# Reading a nanobody interface on a DUF7661 protein

The surface this nanobody covers combines a helical face, neighboring strands and loops, with aromatic and aliphatic side chains set among charged ones. It belongs to a DUF7661 family protein from Pseudomonadota. All structures and binding effects here are computed, not measured in a laboratory.

Target: MKFDIYGRFKVEVRRENDSWIVYRSELGKRSRLYDIVVPPDLMEGEIATYLDDIFHEYARYGESVEVLGD

Starting nanobody: QVQLQESGGGLEQPGGSLRLSCATSGVTGLLIREGWYRQAPGKQRELVATFAHRDLIQYADFVEGRFTISRDNAKNTVYLQMNGLRPEDTAVYYCHASYLGPEDFEFISYWGQGTQVTVSS

Predicted starting complex, target first:
Amino acid sequence: MKFDIYGRFKVEVRRENDSWIVYRSELGKRSRLYDIVVPPDLMEGEIATYLDDIFHEYARYGESVEVLGD
Amino acid sequence: QVQLQESGGGLEQPGGSLRLSCATSGVTGLLIREGWYRQAPGKQRELVATFAHRDLIQYADFVEGRFTISRDNAKNTVYLQMNGLRPEDTAVYYCHASYLGPEDFEFISYWGQGTQVTVSS
Repeated sequence: MKFDIYGRFKVEVRRENDSWIVYRSELGKRSRLYDIVVPPDLMEGEIATYLDDIFHEYARYGESVEVLGD
Repeated sequence: QVQLQESGGGLEQPGGSLRLSCATSGVTGLLIREGWYRQAPGKQRELVATFAHRDLIQYADFVEGRFTISRDNAKNTVYLQMNGLRPEDTAVYYCHASYLGPEDFEFISYWGQGTQVTVSS
């Protein structure tokens, strides 16, 4: 699943070997983002809220984490 | 500028204990992840234990319940309590922290200089 964080950067979260793996998309490249840990038992539908909770101090009024189409 | 200072390393016998400390100063930005890594001679640096968002704790499999990460927020200090030490735990232990900058949304890693842990028979 791909997410747009407040319109400022994009991440992709993939299910790999019973874990959630986070990647940052930049200039058409995808690199693993080790800084973000997503609990392995988190449901797919909860990931956007989890990411928002991490970054929320930097959200401006009306900004949100948006799920992007695959 | 964020600075990390490790202490508490040393020489110990198998089965012994050590407590590592990492004091942080100069904090700016949003703390995303912090914890401990280690590097033995000829090996790559590897995760030992970390705190992530919402106090989510991760331990490497080799820890096997022997180490405990903790922190004292009043002192800006993270600890690694190491019990049941084994010769294979011999390594330089590094404190690490990752911060998110508010202006550019860039993740910035900070590393301490390392503290030597040596376990011998």

Numbering is sequential along each chain, not an antibody scheme. Substitutions are always in the binder, and each design is compared with the working design, the best so far.

## Design 1

Is I32F/H53L predicted to make a better, worse or equivalent binder? Roughly equivalent, so neither substitution is kept. In CDR1, F32 trades target D35 for hydrophobic I36, I54 and F55. In CDR2, L53 keeps target I54 but loses Y50 and a hydrogen bond to D53. Gain and loss may cancel.

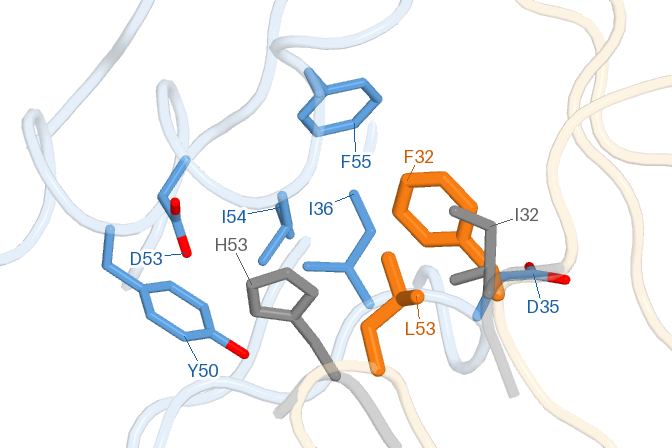
I32F/H53L near target D35, D53, I54 and F55, with old side chains gray, new ones orange and target residues blue. Throughout, dashed lines are the polar contacts of just the one model drawn; some don't hold up in repeat predictions, and the text doesn't count them.

## Design 2

Is there any binding benefit from G101Y/F105Q? None: the pair is a large predicted liability, with no reliable pose. In CDR3, G101 only grazes target Y58, whereas F105 nestles among target Y6, R8, F9, F55 and Y58. Polar glutamine probably suits that aromatic cluster poorly.

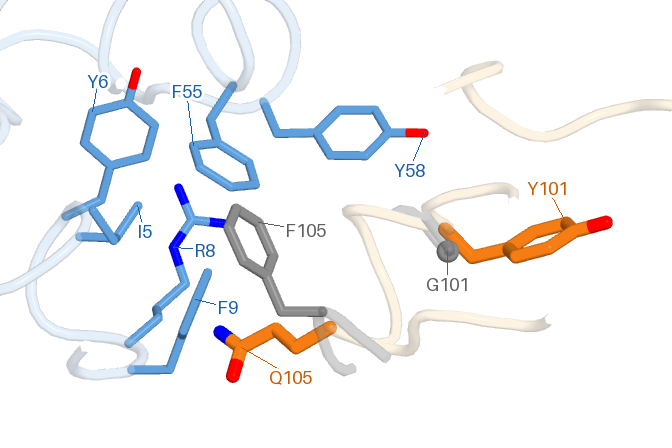
G101Y/F105Q laid onto the earlier pose, near target Y6, F9, F55 and Y58.

## Design 3

How does L56Y/F107L affect binding strength? Predicted strength is essentially unaffected, and neither is retained. Y56 in CDR2 adds target P40 to V37 and P39. The smaller L107 in CDR3 loses target D35 and F55 but holds L33 and I36, perhaps enough hydrophobic contact.

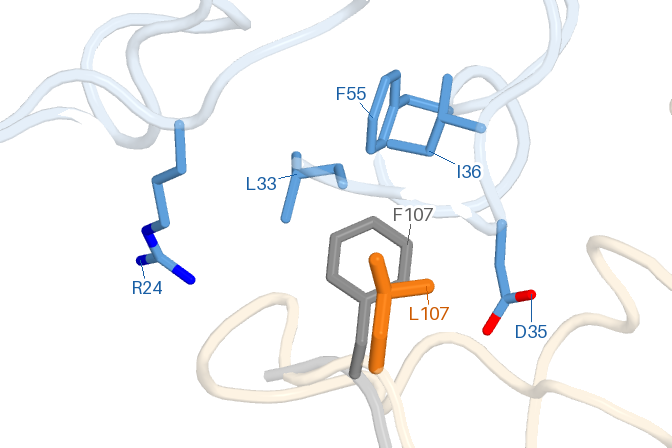
F107L beside target L33, D35, I36 and F55.

## Design 4

Is G29W/R33G/L56Y enhancing, neutral or detrimental to affinity? Detrimental in the prediction, and the pose is uncertain. Since L56Y was tolerated in design 3, suspicion falls on CDR1: tryptophan adds bulk near target Y58, and glycine removes an arginine that touches target D35 and V37 and bonds to Y34's backbone.

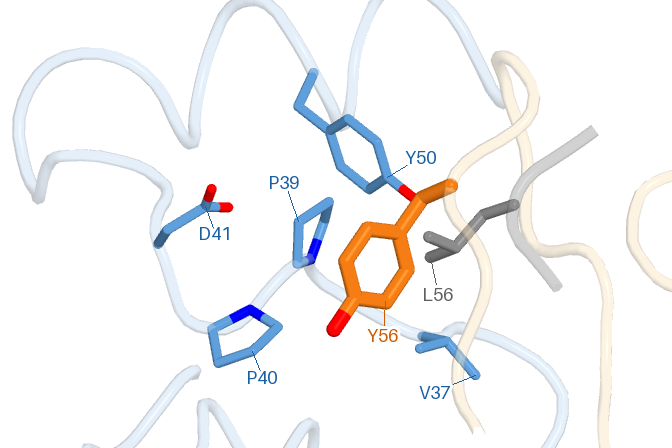
L56Y near target V37, P39 and P40.

## Design 5

Will the target be bound less tightly after L30N/I32Y/P102I? Yes, far less tightly by prediction, with no dependable pose. Binder L30 and P102 normally flank target Y58, while I32 touches D35. Disturbing both partners of that tyrosine may be costly, but no single cause is isolated.

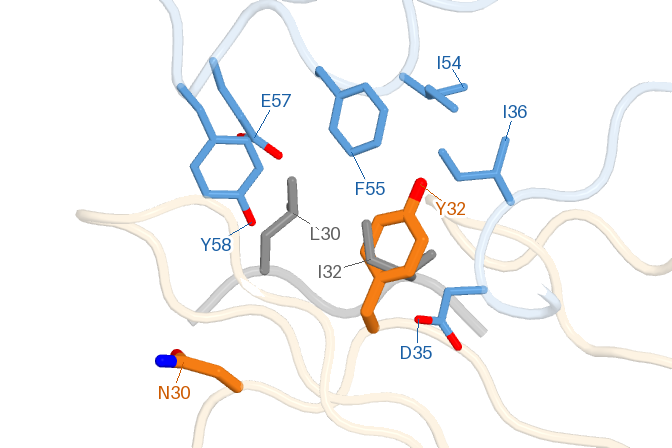
L30N/I32Y near target D35, I54, F55 and Y58.

## Design 6

Is binding gained or reduced with I32M/F105W? Predicted binding is gained, and this becomes the working design. Flexible M32 keeps target D35 while reaching I54 and F55. W105 adds target I5 to the aromatic cluster it occupies, though its backbone bond to R24 goes. Either extension of nonpolar contact could help.

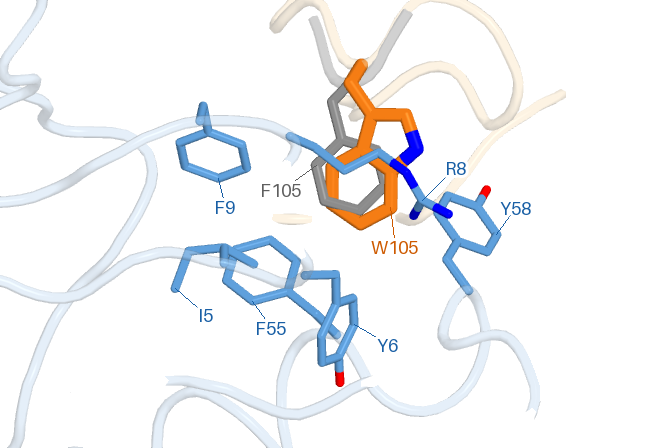
F105W among target I5, Y6, F9, F55 and Y58.

## Design 7

Does S98N/F107D give a better, worse or equivalent binder? A far worse one, as modelled, without a trustworthy pose. S98 in CDR3 normally hydrogen-bonds to target D35, and F107 covers F9, L33, D35 and I36. Aspartate would put negative charge beside D35 in largely hydrophobic surroundings, a likely penalty.

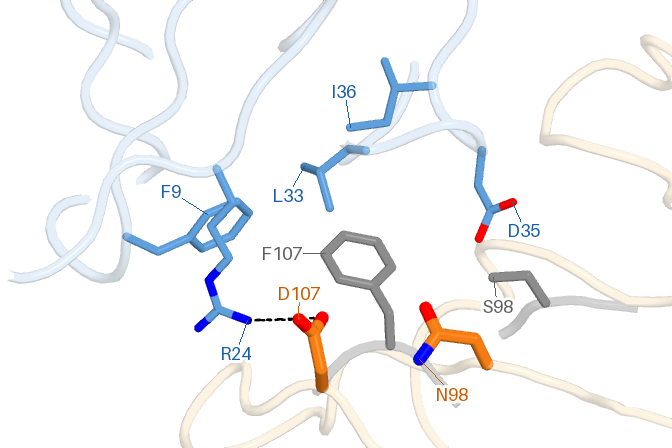
S98N/F107D near target F9, L33, D35 and I36.

## Design 8

Does L56W/E106G/F107Y bring any benefit? No, it is a large predicted liability, and no convincing pose emerges. Glycine removes binder E106's salt bridge to target R24, tyrosine brings a hydroxyl toward the L33/I36 patch, and tryptophan adds bulk by V37. Any could contribute.

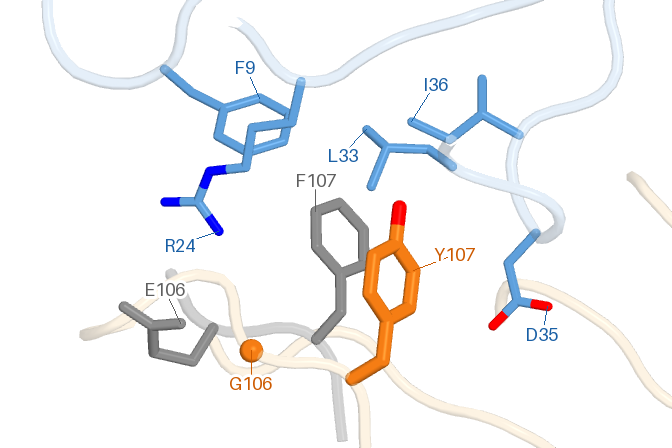
E106G/F107Y near target R24, L33 and I36.

## Design 9

What is the impact of R33L/R54N/W105R on binding strength? Computed strength decreases. Binder L33 only brushes target Y34 and D35, and N54 loses the salt bridge to target D53. R105 leaves the aromatic cluster, keeping target R8 and regaining a backbone bond to R24. Several parts of the interface thin together.

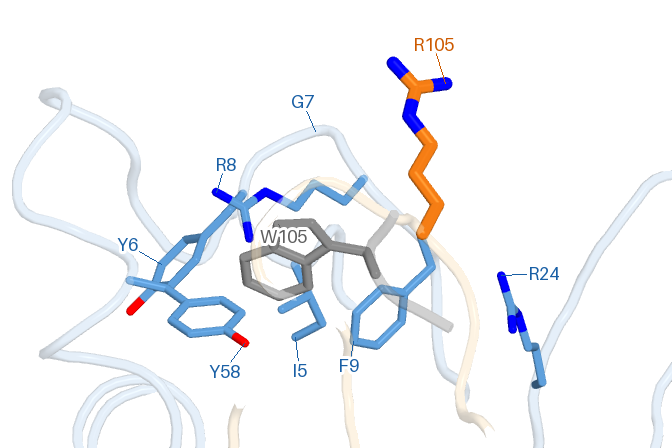
W105R near target Y6, R8, F9, R24 and Y58.

## Design 10

Is L56I/L100V/W105F enhancing, neutral or detrimental? Enhancing, by prediction, and all three carry forward. I56 keeps target V37 and P39. V100 in CDR3 sheds packing but retains its backbone bond to target Y58. F105 preserves tryptophan's contacts and restores the bond to target R24, so the larger ring appears unnecessary. Binder H53 also shifts from target D53 toward I36 and V37.

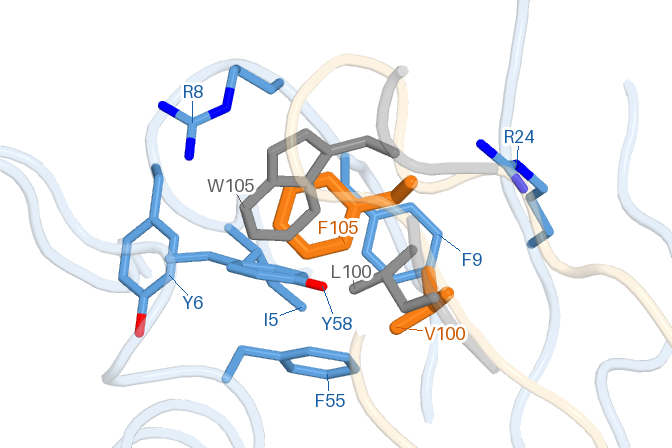
L100V/W105F near target F9, R24, F55 and Y58.

## Design 11

Will A52F/D104E loosen the hold on the target? No, tighter binding is predicted, and both join the working design. F52 in CDR2 offers target V37 a larger nonpolar surface, while E104 keeps a backbone bond to R24. Binder R33 exchanges its bond to target Y34 for a D35 salt bridge. Credit cannot be divided.

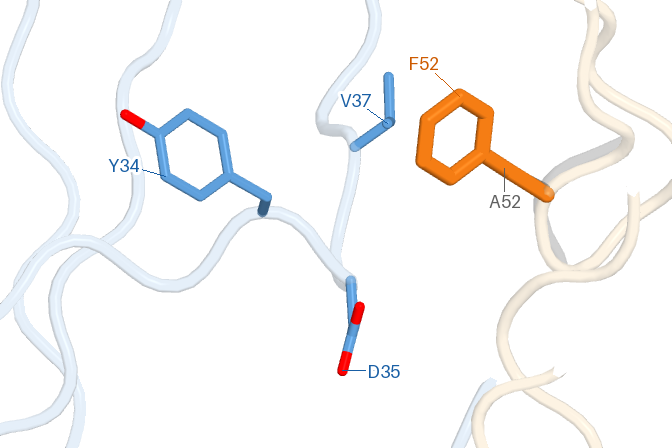
A52F beside target Y34, D35 and V37.

## Design 12

Is binding gained or reduced with I56L/E104T? Neither; it is about unchanged in the model, so the working design stands. Leucine still touches target V37, and threonine's bond to target R24 uses the backbone, which plausibly explains the tolerance.

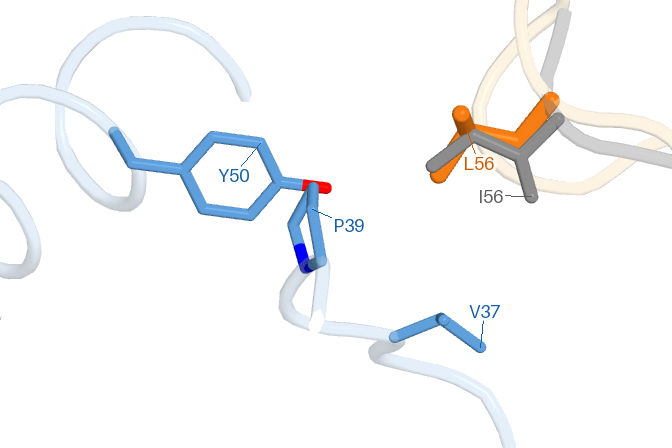
I56L near target V37, P39 and Y50.

## Design 13

Is the binder better, worse or equivalent with H53V/F105L? Far worse in the prediction. Valine keeps only target I54, giving up histidine's packing on I36, V37 and Y50 and its bonds to the D35 and V37 backbone. L105 loses target Y6, R8 and R24. Both smaller side chains seem to underfill their sites.

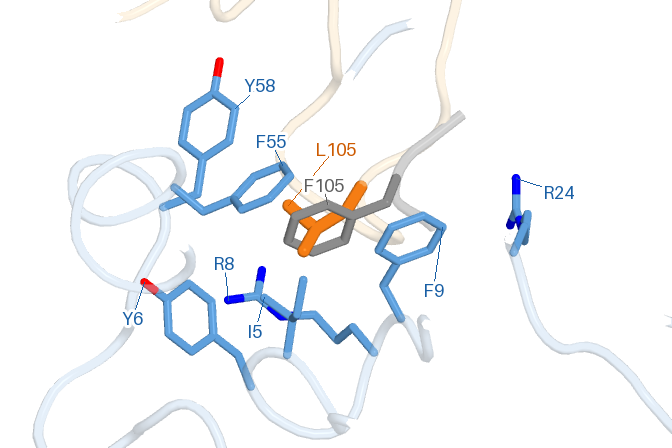
F105L among target Y6, R8, F9, F55 and Y58.

## Design 14

Is there any benefit from M32I/F52A? None; it is a predicted liability. I32 no longer reaches target I54 or F55, A52 offers V37 only a methyl group, and binder R33's salt bridge disappears. This double reversal suggests that at least one of M32 and F52 matters.

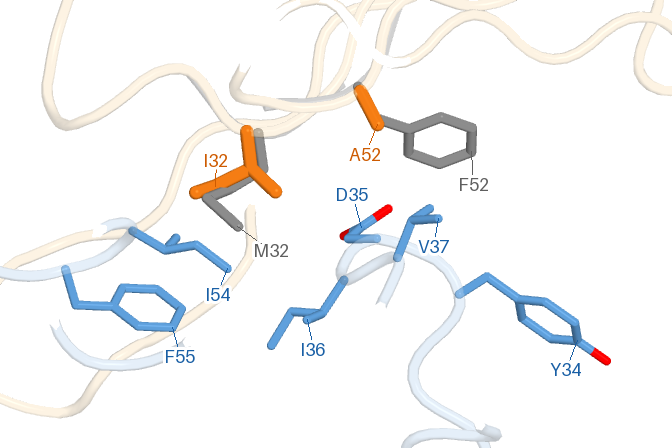
M32I/F52A near target D35, V37, I54 and F55.

## Design 15

What does L30I/E103S do to binding strength? Modelled strength decreases. I30 retains leucine's contacts with target F55 and Y58, whereas S103 in CDR3 loses the salt bridge to target R60. The missing charge pair is the likelier cause.

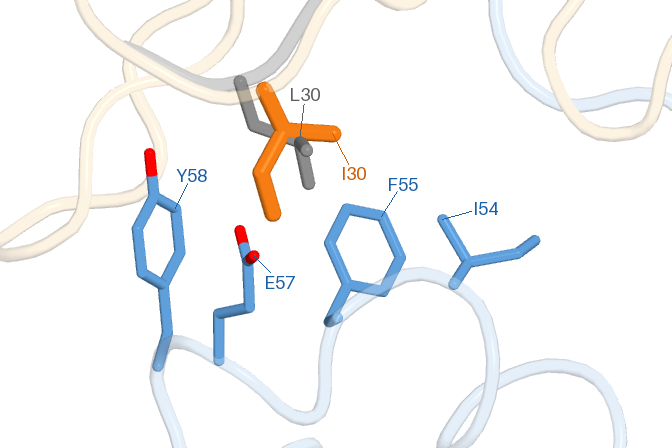
L30I beside target F55 and Y58.

## Design 16

Is E104I/E106P enhancing, neutral or detrimental? Strongly detrimental, as computed. I104 moves into the target's aromatic cluster, binder F105 loses target I5 and Y6, and the R60 salt bridge breaks. P106 makes no lasting contact. Proline's rigidity or isoleucine's competition for the cluster may rearrange CDR3.

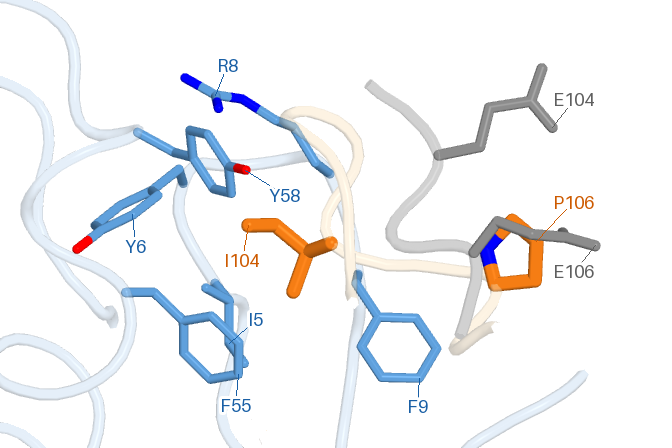
E104I/E106P near target I5, F9, F55 and Y58, with the old binder laid onto the new pose.

## Design 17

Will the target be held less tightly after R54S/F107W? Yes, much less tightly in the prediction. S54 in CDR2 scarcely reaches target Y50, where arginine packed. W107 keeps phenylalanine's partners, but binder E104's bond to target R24 vanishes. Crowding is possible, though the contacts do not fully explain so large a drop.

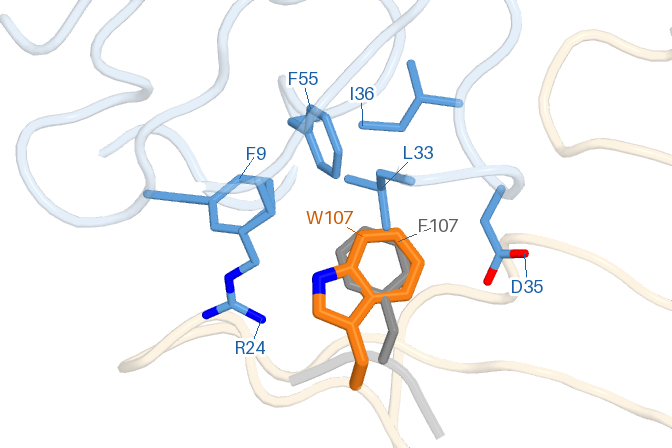
F107W near target F9, L33, D35 and I36.

## Design 18

Is binding gained or reduced with F52R/F105L? Predicted binding is greatly reduced, and no credible pose remains. Arginine brings charge to hydrophobic target V37, while leucine again removes the ring from the aromatic cluster. F105L is shared with design 13, which makes it suspect without isolating it.

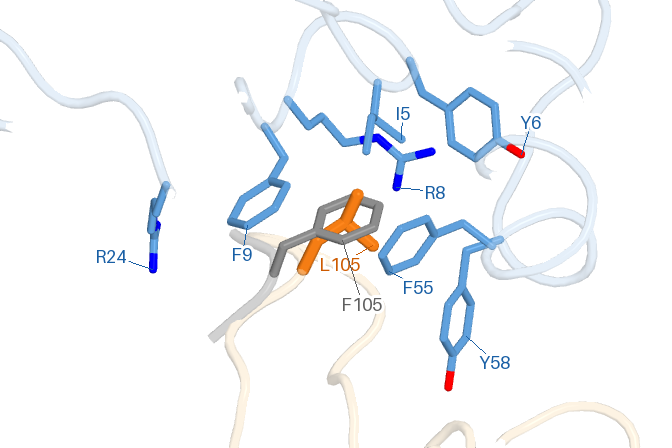
F105L near target I5, Y6, F9, F55 and Y58.

## Design 19

Does G101Y/P102Y/E103W make a better, worse or equivalent binder? A far worse one, by prediction. Y101 still only grazes target Y58. Y102 gains a hydrogen bond to target R60 but loses a backbone bond to R8, and W103 replaces the R60 salt bridge with packing. Glycine and proline may also shape this loop.

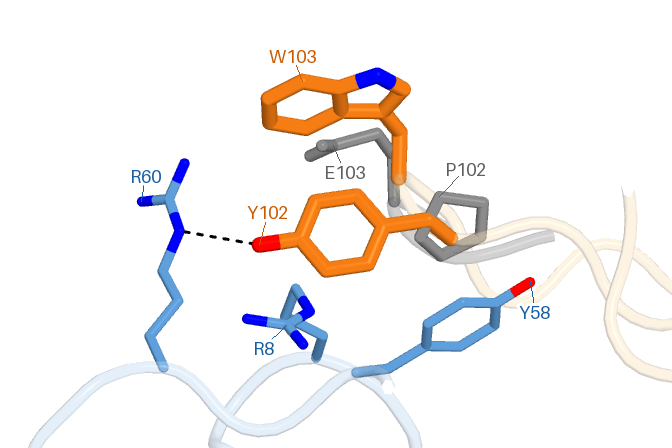
P102Y/E103W near target R8, Y58 and R60.

## What the predictions favor

Design 11 is the best overall, carrying I32M/A52F/L56I/L100V/D104E. It is predicted to bind far better than the starting nanobody, with moderate confidence in its interface.

Final nanobody: QVQLQESGGGLEQPGGSLRLSCATSGVTGLLMREGWYRQAPGKQRELVATFFHRDIIQYADFVEGRFTISRDNAKNTVYLQMNGLRPEDTAVYYCHASYVGPEEFEFISYWGQGTQVTVSS

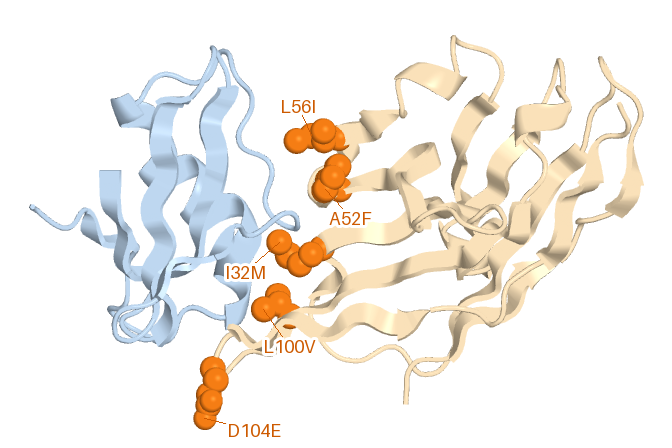
The final complex, with the target pale blue, the binder pale orange and side chains that differ from the start as orange spheres.

The predictions favor an aromatic ring at binder position 105, filling the target cluster around Y6, F9, F55 and Y58, and phenylalanine or perhaps leucine at 107, against target L33 and I36. They also favor methionine at 32, reaching target I54 and F55, and hydrophobic residues at 52 and 56 over target V37.

Around this core, the favored design pairs binder R33 and S98 with target D35, H53 with the target loop's backbone, and E103 with target R60. Binder L30, V100 and P102 surround target Y58.

Because substitutions were tested in groups, individual preferences remain inferences. The predictions argue against polar or charged residues at 105 and 107, shrinking 105, enlarging 107, removing the R60 charge pair, and loading the 101–103 stretch with aromatic rings.